The target is a carrier domain-containing protein from Spirosoma, possibly just one domain of it: MTNYERAFQKLQQFLSRTFTLPYSTIAAYQQLQGTLGLSEWEFTEAVVVLETHFGVVLPDEALTPRLTVGELCTLVSQQAGIPNR

The starting binder is a 124-residue nanobody: QVQLVESGGGLVQAGGSLKVSCAASGRTPSKFIAAWFRQAPGKEREFVSGILRRRARKYADSVKGRFTISRDNTKNTVSLQMDSLKPEDTAVYYCAAARRFSREFYLEEAYAYWGQGTQVTVSS

Predicted complex (target, then binder):
């Protein structure tokens, strides 16, 4: 599996377990805080879960209110190809 | 590794305001959780407020609407603006931090790094 696919799978698992969202309703185009309805705290939990799992640190300026599932996974997969000291 | 130093405590009359600040030495990752706890004499240390990364915030019910937590990554500081202070807010205020987020963020056990505390005294 690619790092993008691993990030997507991990995010799906977190969203499903934590917020009871069915896997089939989680799509790359959906906004985490918008259409999926995550609060700022819940969105930040999701980011930190992915960062911890992949050993990466995402830039704060990339974490916008309209960030989609797919965009977050792309950011994580890009950082996972660079060692996080 | 990380040292936390609080400042800004003092004596203030009820209804007044104070700002306490916490300066971190060393590198603080953007996913670093920071919090303020407080301990009144003879009581257990209790969660006051927390911030995850730089803008996701939580507050204890007793301070909600009166206290505001903020973080400045360029200065490596976390601050707590305390307005409408009551005598019940009298306590030593401790800055705390952890490299790993825990969903139990209101518990002392979630935090690895602690400051020495700053006294806040609210007179009636």
């Amino acid at each position: 599996m690619t790092n993008y696919e691993r990030a997507f799978q991990k995010l799906q698992q977190f969203l499903s377990r934590t917020f009871t969202l069915p896997y089939s309703t989680i799509a790359a185009y959906q906004q985490l805080q918008g259409t999926l309805g995550l609060s700022e705290w819940e969105f930040t939990e999701a980011v930190v879960v992915l960062e911890t799992h992949f050993g990466v640190v995402l830039p704060d300026e990339a974490l916008t209110p309209r960030l989609t599932v797919g965009e977050l996974c792309t950011l994580v997969s890009q950082q996972a190809g660079i060692p996080n000291r | 590794q990380v040292q936390l130093v609080e400042s800004g405590g003092g004596l203030v009359q009820a209804g007044g305001s104070l700002k306490v600040s916490c300066a971190a030495s060393g590198r603080t990752p953007s996913k670093f959780i920071a919090a303020w706890f407080r301990q009144a004499p003879g009581k257990e240390r209790e969660f006051v407020s927390g911030i995850l990364r730089r803008r996701a915030r939580k507050y204890a019910d007793s301070v909600k609407g009166r206290f505001t937590i903020s973080r400045d990554n360029t200065k490596n500081t976390v601050s707590l603006q305390m307005d409408s202070l009551k005598p019940e807010d009298t306590a030593v205020y401790y800055c705390a931090a952890a490299r790993r987020f825990s969903r139990e963020f209101y518990l002392e056990e979630a935090y690895a790094y602690w400051g020495q505390g700053t006294q806040v005294t609210v007179s009636s």

The site is largely helical, with the target's Trp41, Thr44, Val48 and Leu63 lying among its acidic Glu40, Glu45, Glu51 and Asp60. The nanobody approaches mainly through two binding loops, CDR2 and CDR3. Numbering runs sequentially along each chain and follows no antibody scheme.

All structures and outcomes here are computed predictions, and none comes from an experiment. Each mutant is built on and compared with the baseline, the best design so far.

## Positions 53 and 55

What happens when CDR2 changes arginine 53 to lysine and arginine 55 to phenylalanine?

Result: The pair is predicted to be neutral, so the baseline stays. Lys53 keeps the salt bridges to target Glu51 and Asp60 but loses a hydrogen bond to the target's Leu58 backbone. Phe55 trades a salt bridge with target Glu40 for broader packing, so gains and losses may cancel.

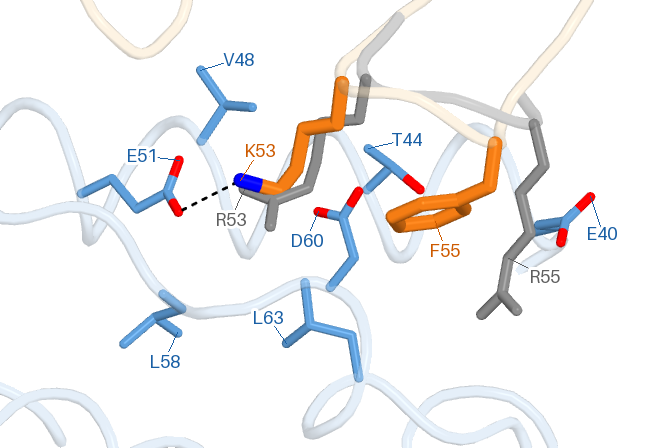
Arginine 53 to lysine and arginine 55 to phenylalanine, with old side chains gray, new ones orange, and target residues including Glu40, Glu51 and Asp60 blue. Each close-up shows one of several predicted models, with close polar atoms joined by dashes; the text counts only contacts that most of the models share.

## Positions 53 and 101

What if arginine 53 to lysine comes with phenylalanine 101 to tyrosine, in CDR3?

Result: Predicted affinity is higher, and this mutant becomes the baseline. Tyr101 still lies against target Trp41 and Glu45 and adds hydrogen bonds to them, while Lys53 bridges only to target Glu51. The new bonds may help, though neither substitution is tested alone.

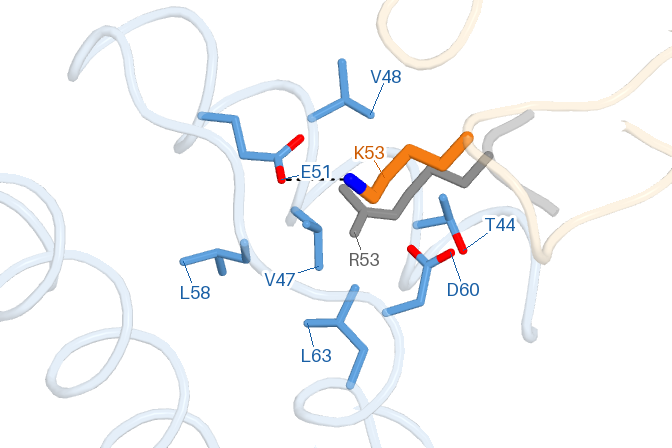
Arginine 53 to lysine, near target Val48, Glu51 and Asp60.

## Positions 103 and 105

How does CDR3 respond to arginine 103 to histidine and phenylalanine 105 to tyrosine?

Result: The mutant is predicted to bind far more weakly and cannot be placed reliably. In the baseline, Arg103 forms a salt bridge with target Glu45, and Phe105 touches target Trp41. Histidine, shorter and mostly uncharged, probably cannot maintain that bridge.

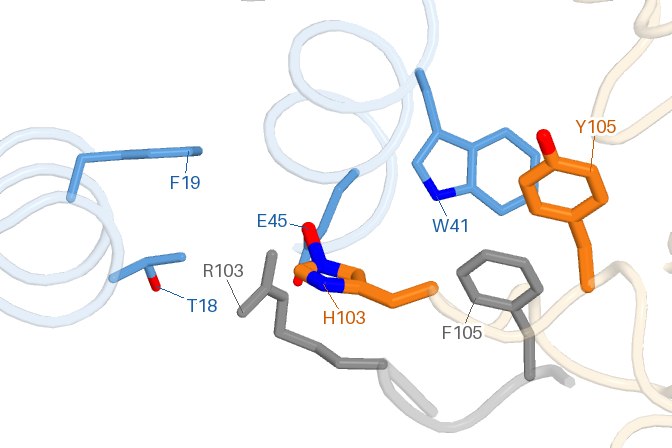
Arginine 103 to histidine and phenylalanine 105 to tyrosine, near target Thr18, Trp41 and Glu45.

## Positions 54 and 55

What about arginine 54 to glycine and arginine 55 to phenylalanine, in CDR2?

Result: Together they are expected to enhance affinity greatly, and both join the baseline. Arg54 only grazes target Asp60, whereas Gly54 hydrogen-bonds to it through the backbone. Phe55 gives up arginine's polar bonds and rests against target Glu40, Thr44, Asp60 and Leu63, while Lys53 gains a bond to the target's Leu58 backbone. Glycine's flexibility may let the loop settle, which could explain why Phe55 brings no net gain in its earlier pairing.

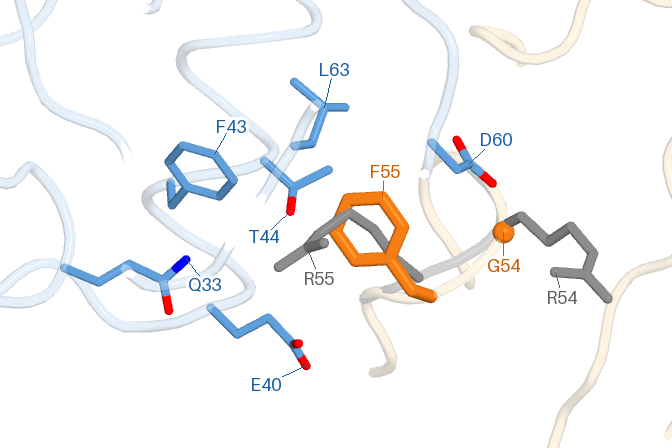
Arginine 54 to glycine and arginine 55 to phenylalanine, near target Glu40, Asp60 and Leu63.

## Positions 51 and 101

What follows from isoleucine 51 to threonine in CDR2 and tyrosine 101 to valine in CDR3?

Result: This is predicted to be strongly deleterious. Position 51 stays peripheral, but Val101, though touching target Glu45 and Val48, loses tyrosine's hydrogen bonds and its contact with target Trp41. Valine may be too small to replace a ring. The binder's Gly54 also loses its bond to target Asp60.

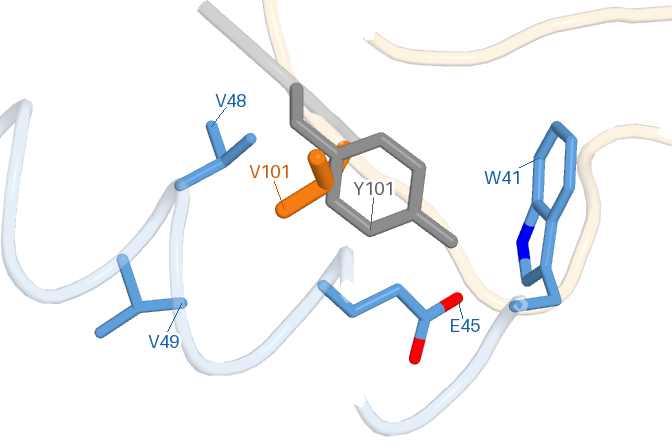
Tyrosine 101 to valine, near target Trp41, Glu45 and Val48.

## Positions 55 and 105

How do phenylalanine 55 to leucine and phenylalanine 105 to tyrosine fare?

Result: Predicted affinity is much lower. Leu55 reaches target Asp60 and Leu63 but no longer Glu40 or Thr44, while Tyr105 still meets target Trp41. Reduced coverage at 55 is one plausible cause, and a poorly accommodated hydroxyl at 105 is another.

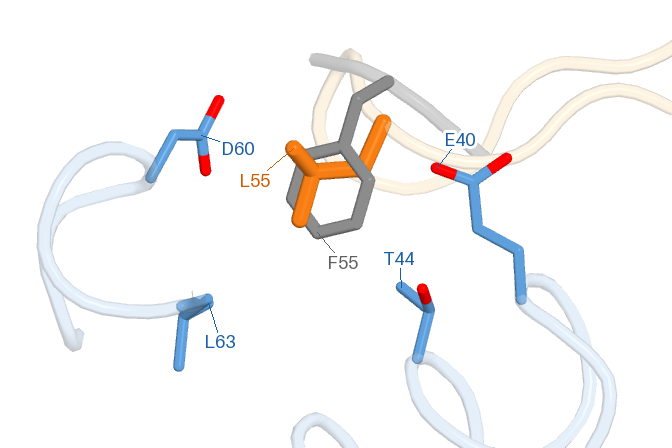
Phenylalanine 55 to leucine, near target Glu40, Thr44, Asp60 and Leu63.

## Positions 101 and 105

What if CDR3 takes tyrosine 101 to leucine and phenylalanine 105 to tyrosine?

Result: The pair is predicted to impair binding severely, leaving no dependable structure. Both original rings contact target Trp41, so changing them together may disturb the fit around it.

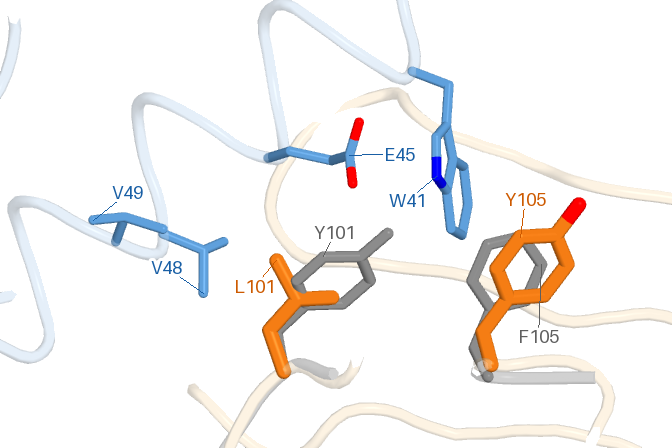
Tyrosine 101 to leucine and phenylalanine 105 to tyrosine, overlaid on the baseline pose near target Trp41 and Glu45.

## Positions 52 and 57

What do leucine 52 to aspartate and arginine 57 to glutamate do in CDR2?

Result: They are expected to reduce affinity sharply, and the mutant's placement is uncertain. Leu52 nestles among target Trp41, Thr44, Glu45 and Val48, while Arg57 hardly reaches the target. The pair probably sacrifices hydrophobic packing while bringing negative charge toward an acidic surface.

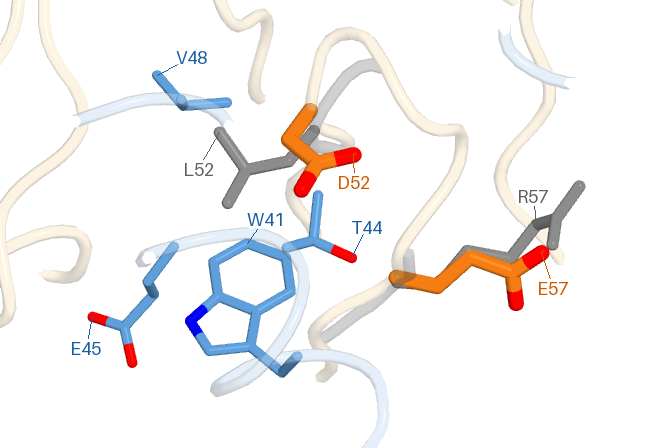
Leucine 52 to aspartate and arginine 57 to glutamate, overlaid on the baseline pose near target Trp41 and Val48.

## Positions 31 and 101

How about lysine 31 to phenylalanine, in CDR1, with tyrosine 101 to lysine?

Result: Much weaker binding is predicted. Neither new residue holds a stable contact, although the binder's Phe32 picks up target Val48. Lys31 is marginal to begin with, so losing the ring against target Trp41 and Glu45 seems the likelier cost.

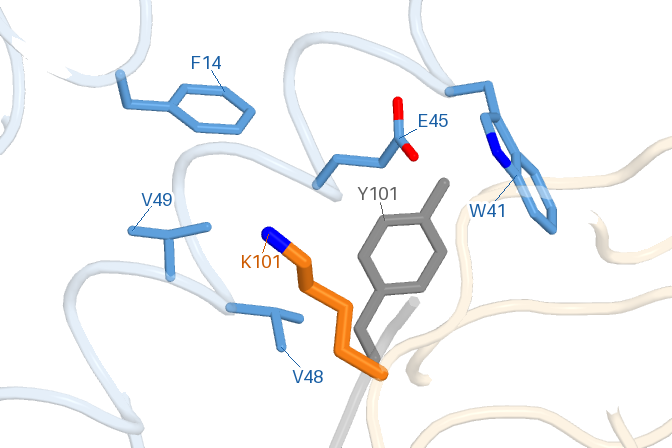
Tyrosine 101 to lysine, near target Phe14, Trp41 and Glu45.

## Positions 55 and 101

What comes of phenylalanine 55 to isoleucine and tyrosine 101 to phenylalanine?

Result: Predicted affinity is lower. Like leucine, Ile55 loses touch with target Glu40 and Thr44. Phe101 stays against target Trp41 and Glu45 without hydrogen bonds. The repeated loss at 55 suggests that a broad ring suits that patch.

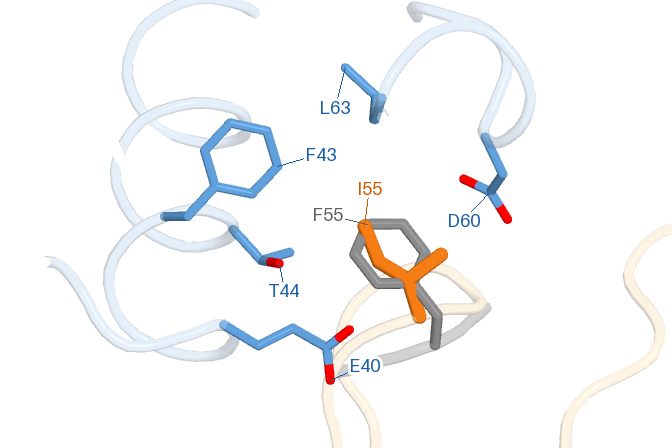
Phenylalanine 55 to isoleucine, near target Glu40, Thr44 and Leu63.

## Positions 53 and 101 again

What is the effect of lysine 53 to arginine with tyrosine 101 to leucine?

Result: The combination is predicted to impair binding. Arg53 preserves lysine's salt bridges and backbone bond, but Leu101 loses target Trp41 and the hydrogen bond to Glu45. The binder's Gly54 and Phe55 also let go of target Asp60, so the cost may span both loops.

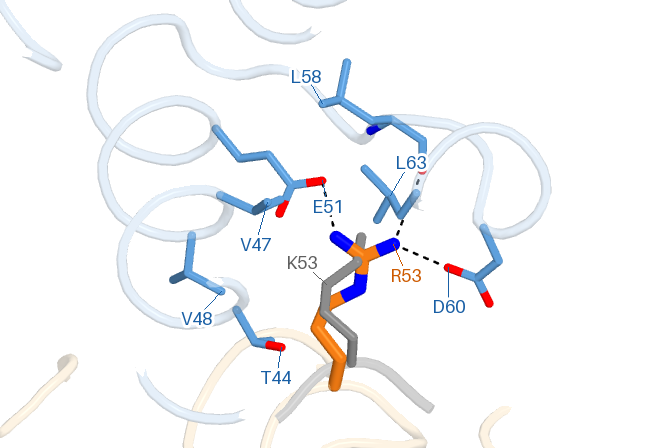
Lysine 53 to arginine, near target Glu51, Leu58 and Asp60.

## Positions 51 and 53

How does CDR2 handle isoleucine 51 to tryptophan and lysine 53 to tryptophan?

Result: Predicted affinity falls steeply, and no trustworthy arrangement emerges. Ile51 only skims target Trp41, but Lys53 pairs with target Glu51 and Asp60. Tryptophan cannot form those salt bridges, and the bulky rings may crowd the loop.

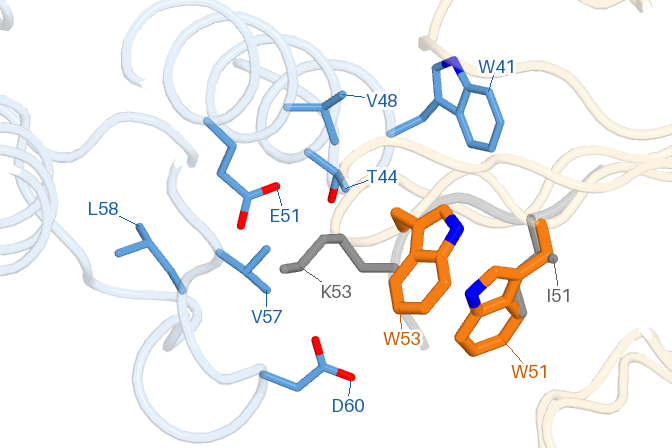
Isoleucine 51 and lysine 53 to tryptophan, overlaid on the baseline pose near target Trp41, Glu51 and Asp60.

## Positions 101 and 105 again

What about tyrosine 101 to phenylalanine with phenylalanine 105 to tryptophan?

Result: This mutant is predicted to bind more tightly and becomes the baseline. Phe101 gives up its hydrogen bonds and leaves target Trp41 to sit against Phe14, Glu45 and Val49. Trp105 offers target Trp41 a larger ring, and Arg103 adds packing against target Glu45. Better nonpolar fit may be responsible, and tyrosine's hydrogen bonds appear dispensable in this setting.

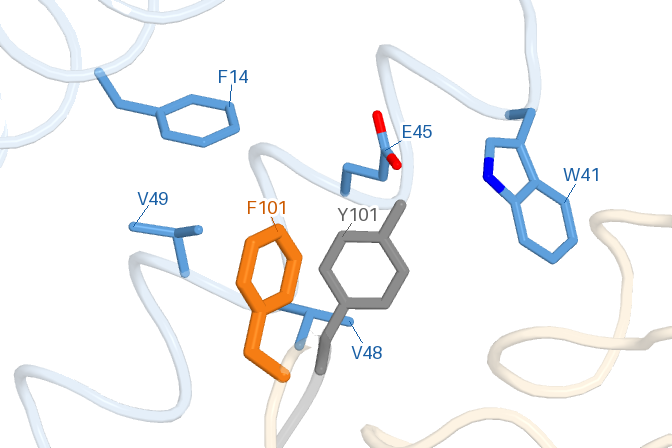
Tyrosine 101 to phenylalanine, near target Phe14, Glu45 and Val49.

## Positions 52 and 54

What happens with leucine 52 to methionine and glycine 54 to asparagine?

Result: A large drop in affinity is predicted. Asn54 keeps the backbone bond to target Asp60 and adds further hydrogen bonding. However, Met52, Lys31 and Lys53 all lose target Val48, and Lys53 also loses target Thr44. The lost packing may outweigh the polar gain.

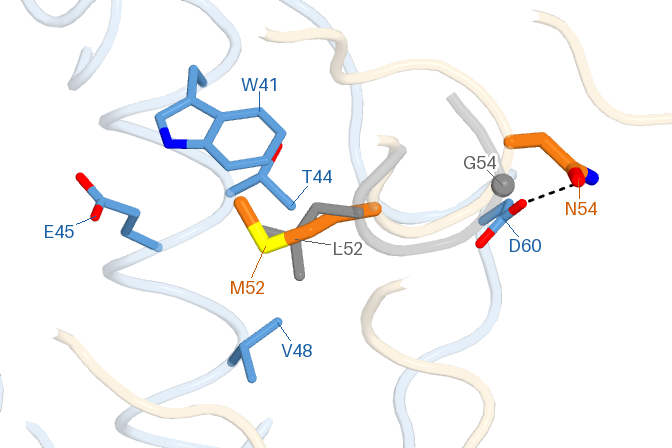
Leucine 52 to methionine and glycine 54 to asparagine, near target Val48 and Asp60.

## Positions 56 and 58

How do alanine 56 to serine and lysine 58 to arginine play out in CDR2?

Result: They are predicted to be highly deleterious. Ala56 fits against target Glu40, Trp41 and Thr44, and Lys58 lies along that same tryptophan. With no reliable structure for the mutant, contacts cannot explain why such conservative substitutions cost so much.

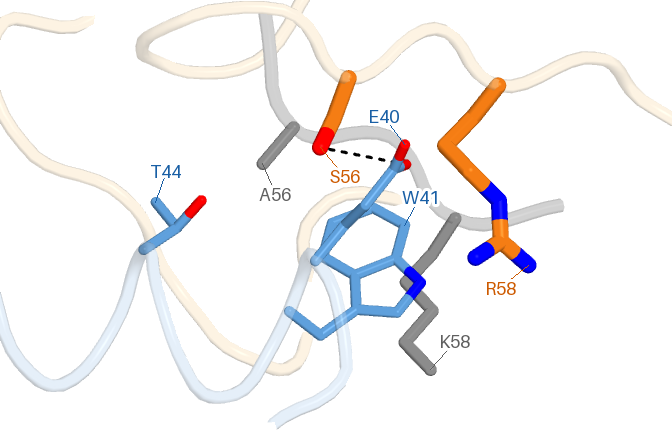
Alanine 56 to serine and lysine 58 to arginine, near target Glu40, Trp41 and Thr44.

## Positions 57 and 101

What if arginine 57 to asparagine accompanies phenylalanine 101 to leucine?

Result: Binding is expected to be far weaker, and its geometry is unresolved. Leucine may not fill the ring's place against target Phe14, Glu45 and Val49. Losing the peripheral Arg57 also removes a positive charge.

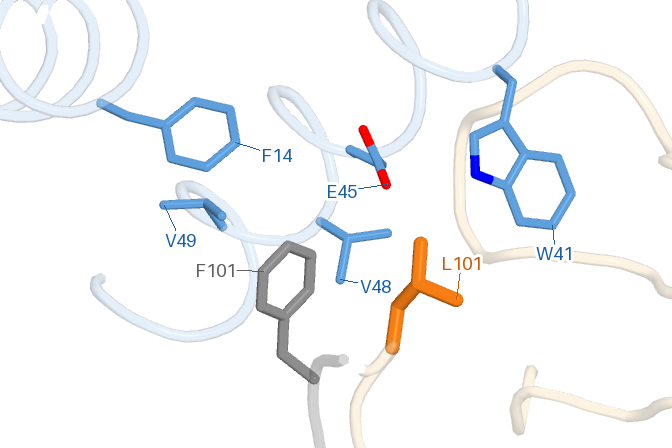
Phenylalanine 101 to leucine, overlaid on the baseline pose near target Phe14, Glu45 and Val49.

## Positions 57 and 103

Where do arginine 57 to histidine and arginine 103 to leucine lead?

Result: Predicted affinity is far lower. His57 remains at the fringe, while Leu103 touches target Phe14 in place of Thr18 and Glu45. The missing salt bridge is a likely contributor, and Gly54 also loses its bond to target Asp60.

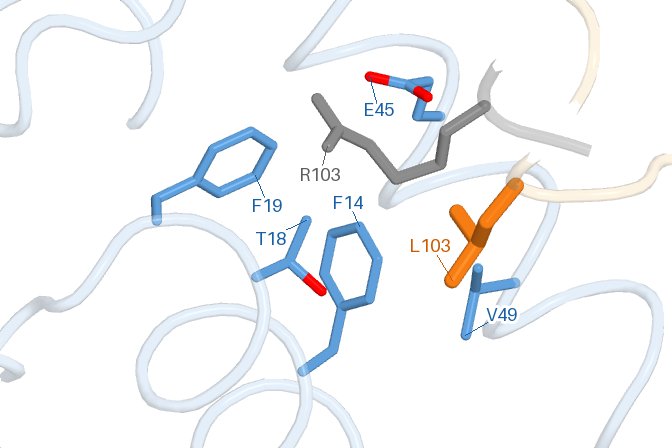
Arginine 103 to leucine, near target Phe14, Thr18 and Glu45.

## Positions 53 and 57

What do lysine 53 to leucine and arginine 57 to leucine bring?

Result: They are predicted to impair binding greatly, and the complex cannot be modelled with confidence. Arg57 makes little direct contact, so the clearer suspect is Lys53, whose bonds to target Glu51, Asp60 and Leu58 a nonpolar side chain cannot reproduce.

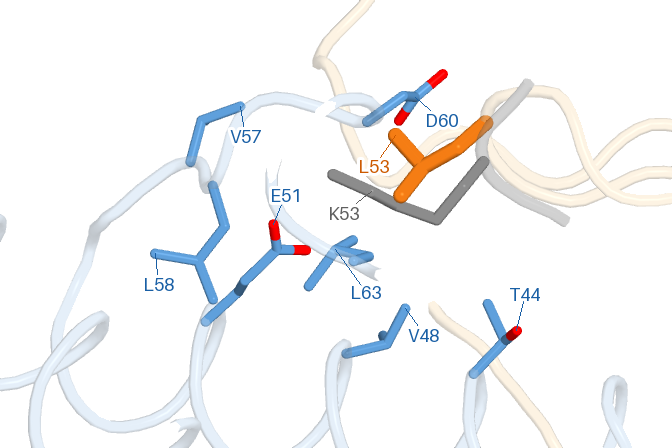
Lysine 53 to leucine, overlaid on the baseline pose near target Glu51, Leu58 and Asp60.

## Positions 57 and 103 again

How do arginine 57 to aspartate and arginine 103 to alanine fare?

Result: The pair is expected to reduce affinity drastically, with no convincing placement on the target. Alanine lacks arginine's reach to target Thr18 and its charge for Glu45. Even from the periphery, Asp57 may add repulsion from the acidic site.

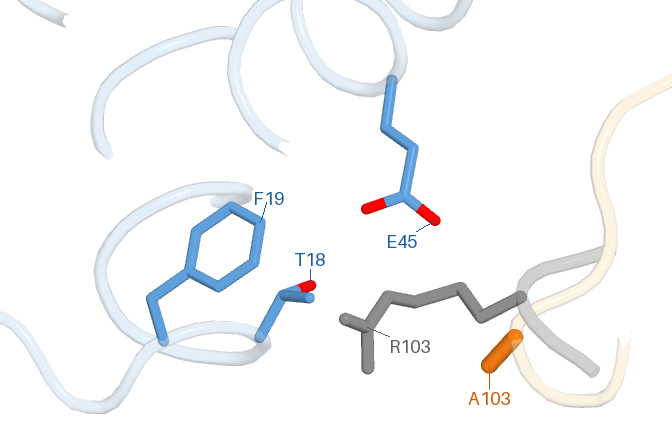
Arginine 103 to alanine, overlaid on the baseline pose near target Thr18 and Glu45.

## What this target wants

The best design overall is the mutant that introduces Trp105 and restores Phe101: QVQLVESGGGLVQAGGSLKVSCAASGRTPSKFIAAWFRQAPGKEREFVSGILKGFARKYADSVKGRFTISRDNTKNTVSLQMDSLKPEDTAVYYCAAARRFSREWYLEEAYAYWGQGTQVTVSS

It is predicted to bind far more tightly than the start, with a confidently modelled interface. It carries arginine 53 to lysine, arginine 54 to glycine, arginine 55 to phenylalanine and phenylalanine 105 to tryptophan.

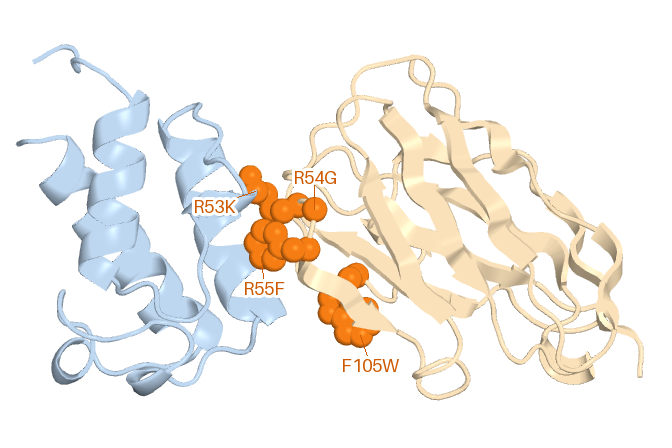
The final complex, with the target pale blue, the binder pale orange, and side chains that differ from the start as orange spheres.

The predictions favor hydrophobic packing around target Trp41, Thr44 and Val48, supplied by the binder's Leu52, Ala56 and Trp105, with support from Lys31, Ile33 and Lys58. They also favor aromatic rings at binder position 55, spanning target Glu40 to Leu63, and at 101, beside target Glu45. Positive side chains are preferred where they meet a partner: binder 53 with target Glu51 and Asp60, and binder 103 with target Glu45. At binder 54, glycine's backbone is enough to engage target Asp60.

The predictions disfavor replacing the rings at 55 or 101 with nonaromatic side chains, removing the charge at 53 or 103, and adding acids to CDR2. Every mutant carrying Tyr105, or altering 51, 52, 56, 57 or 58, also has lower predicted affinity. Because the substitutions come in pairs, each preference at a single position remains an inference.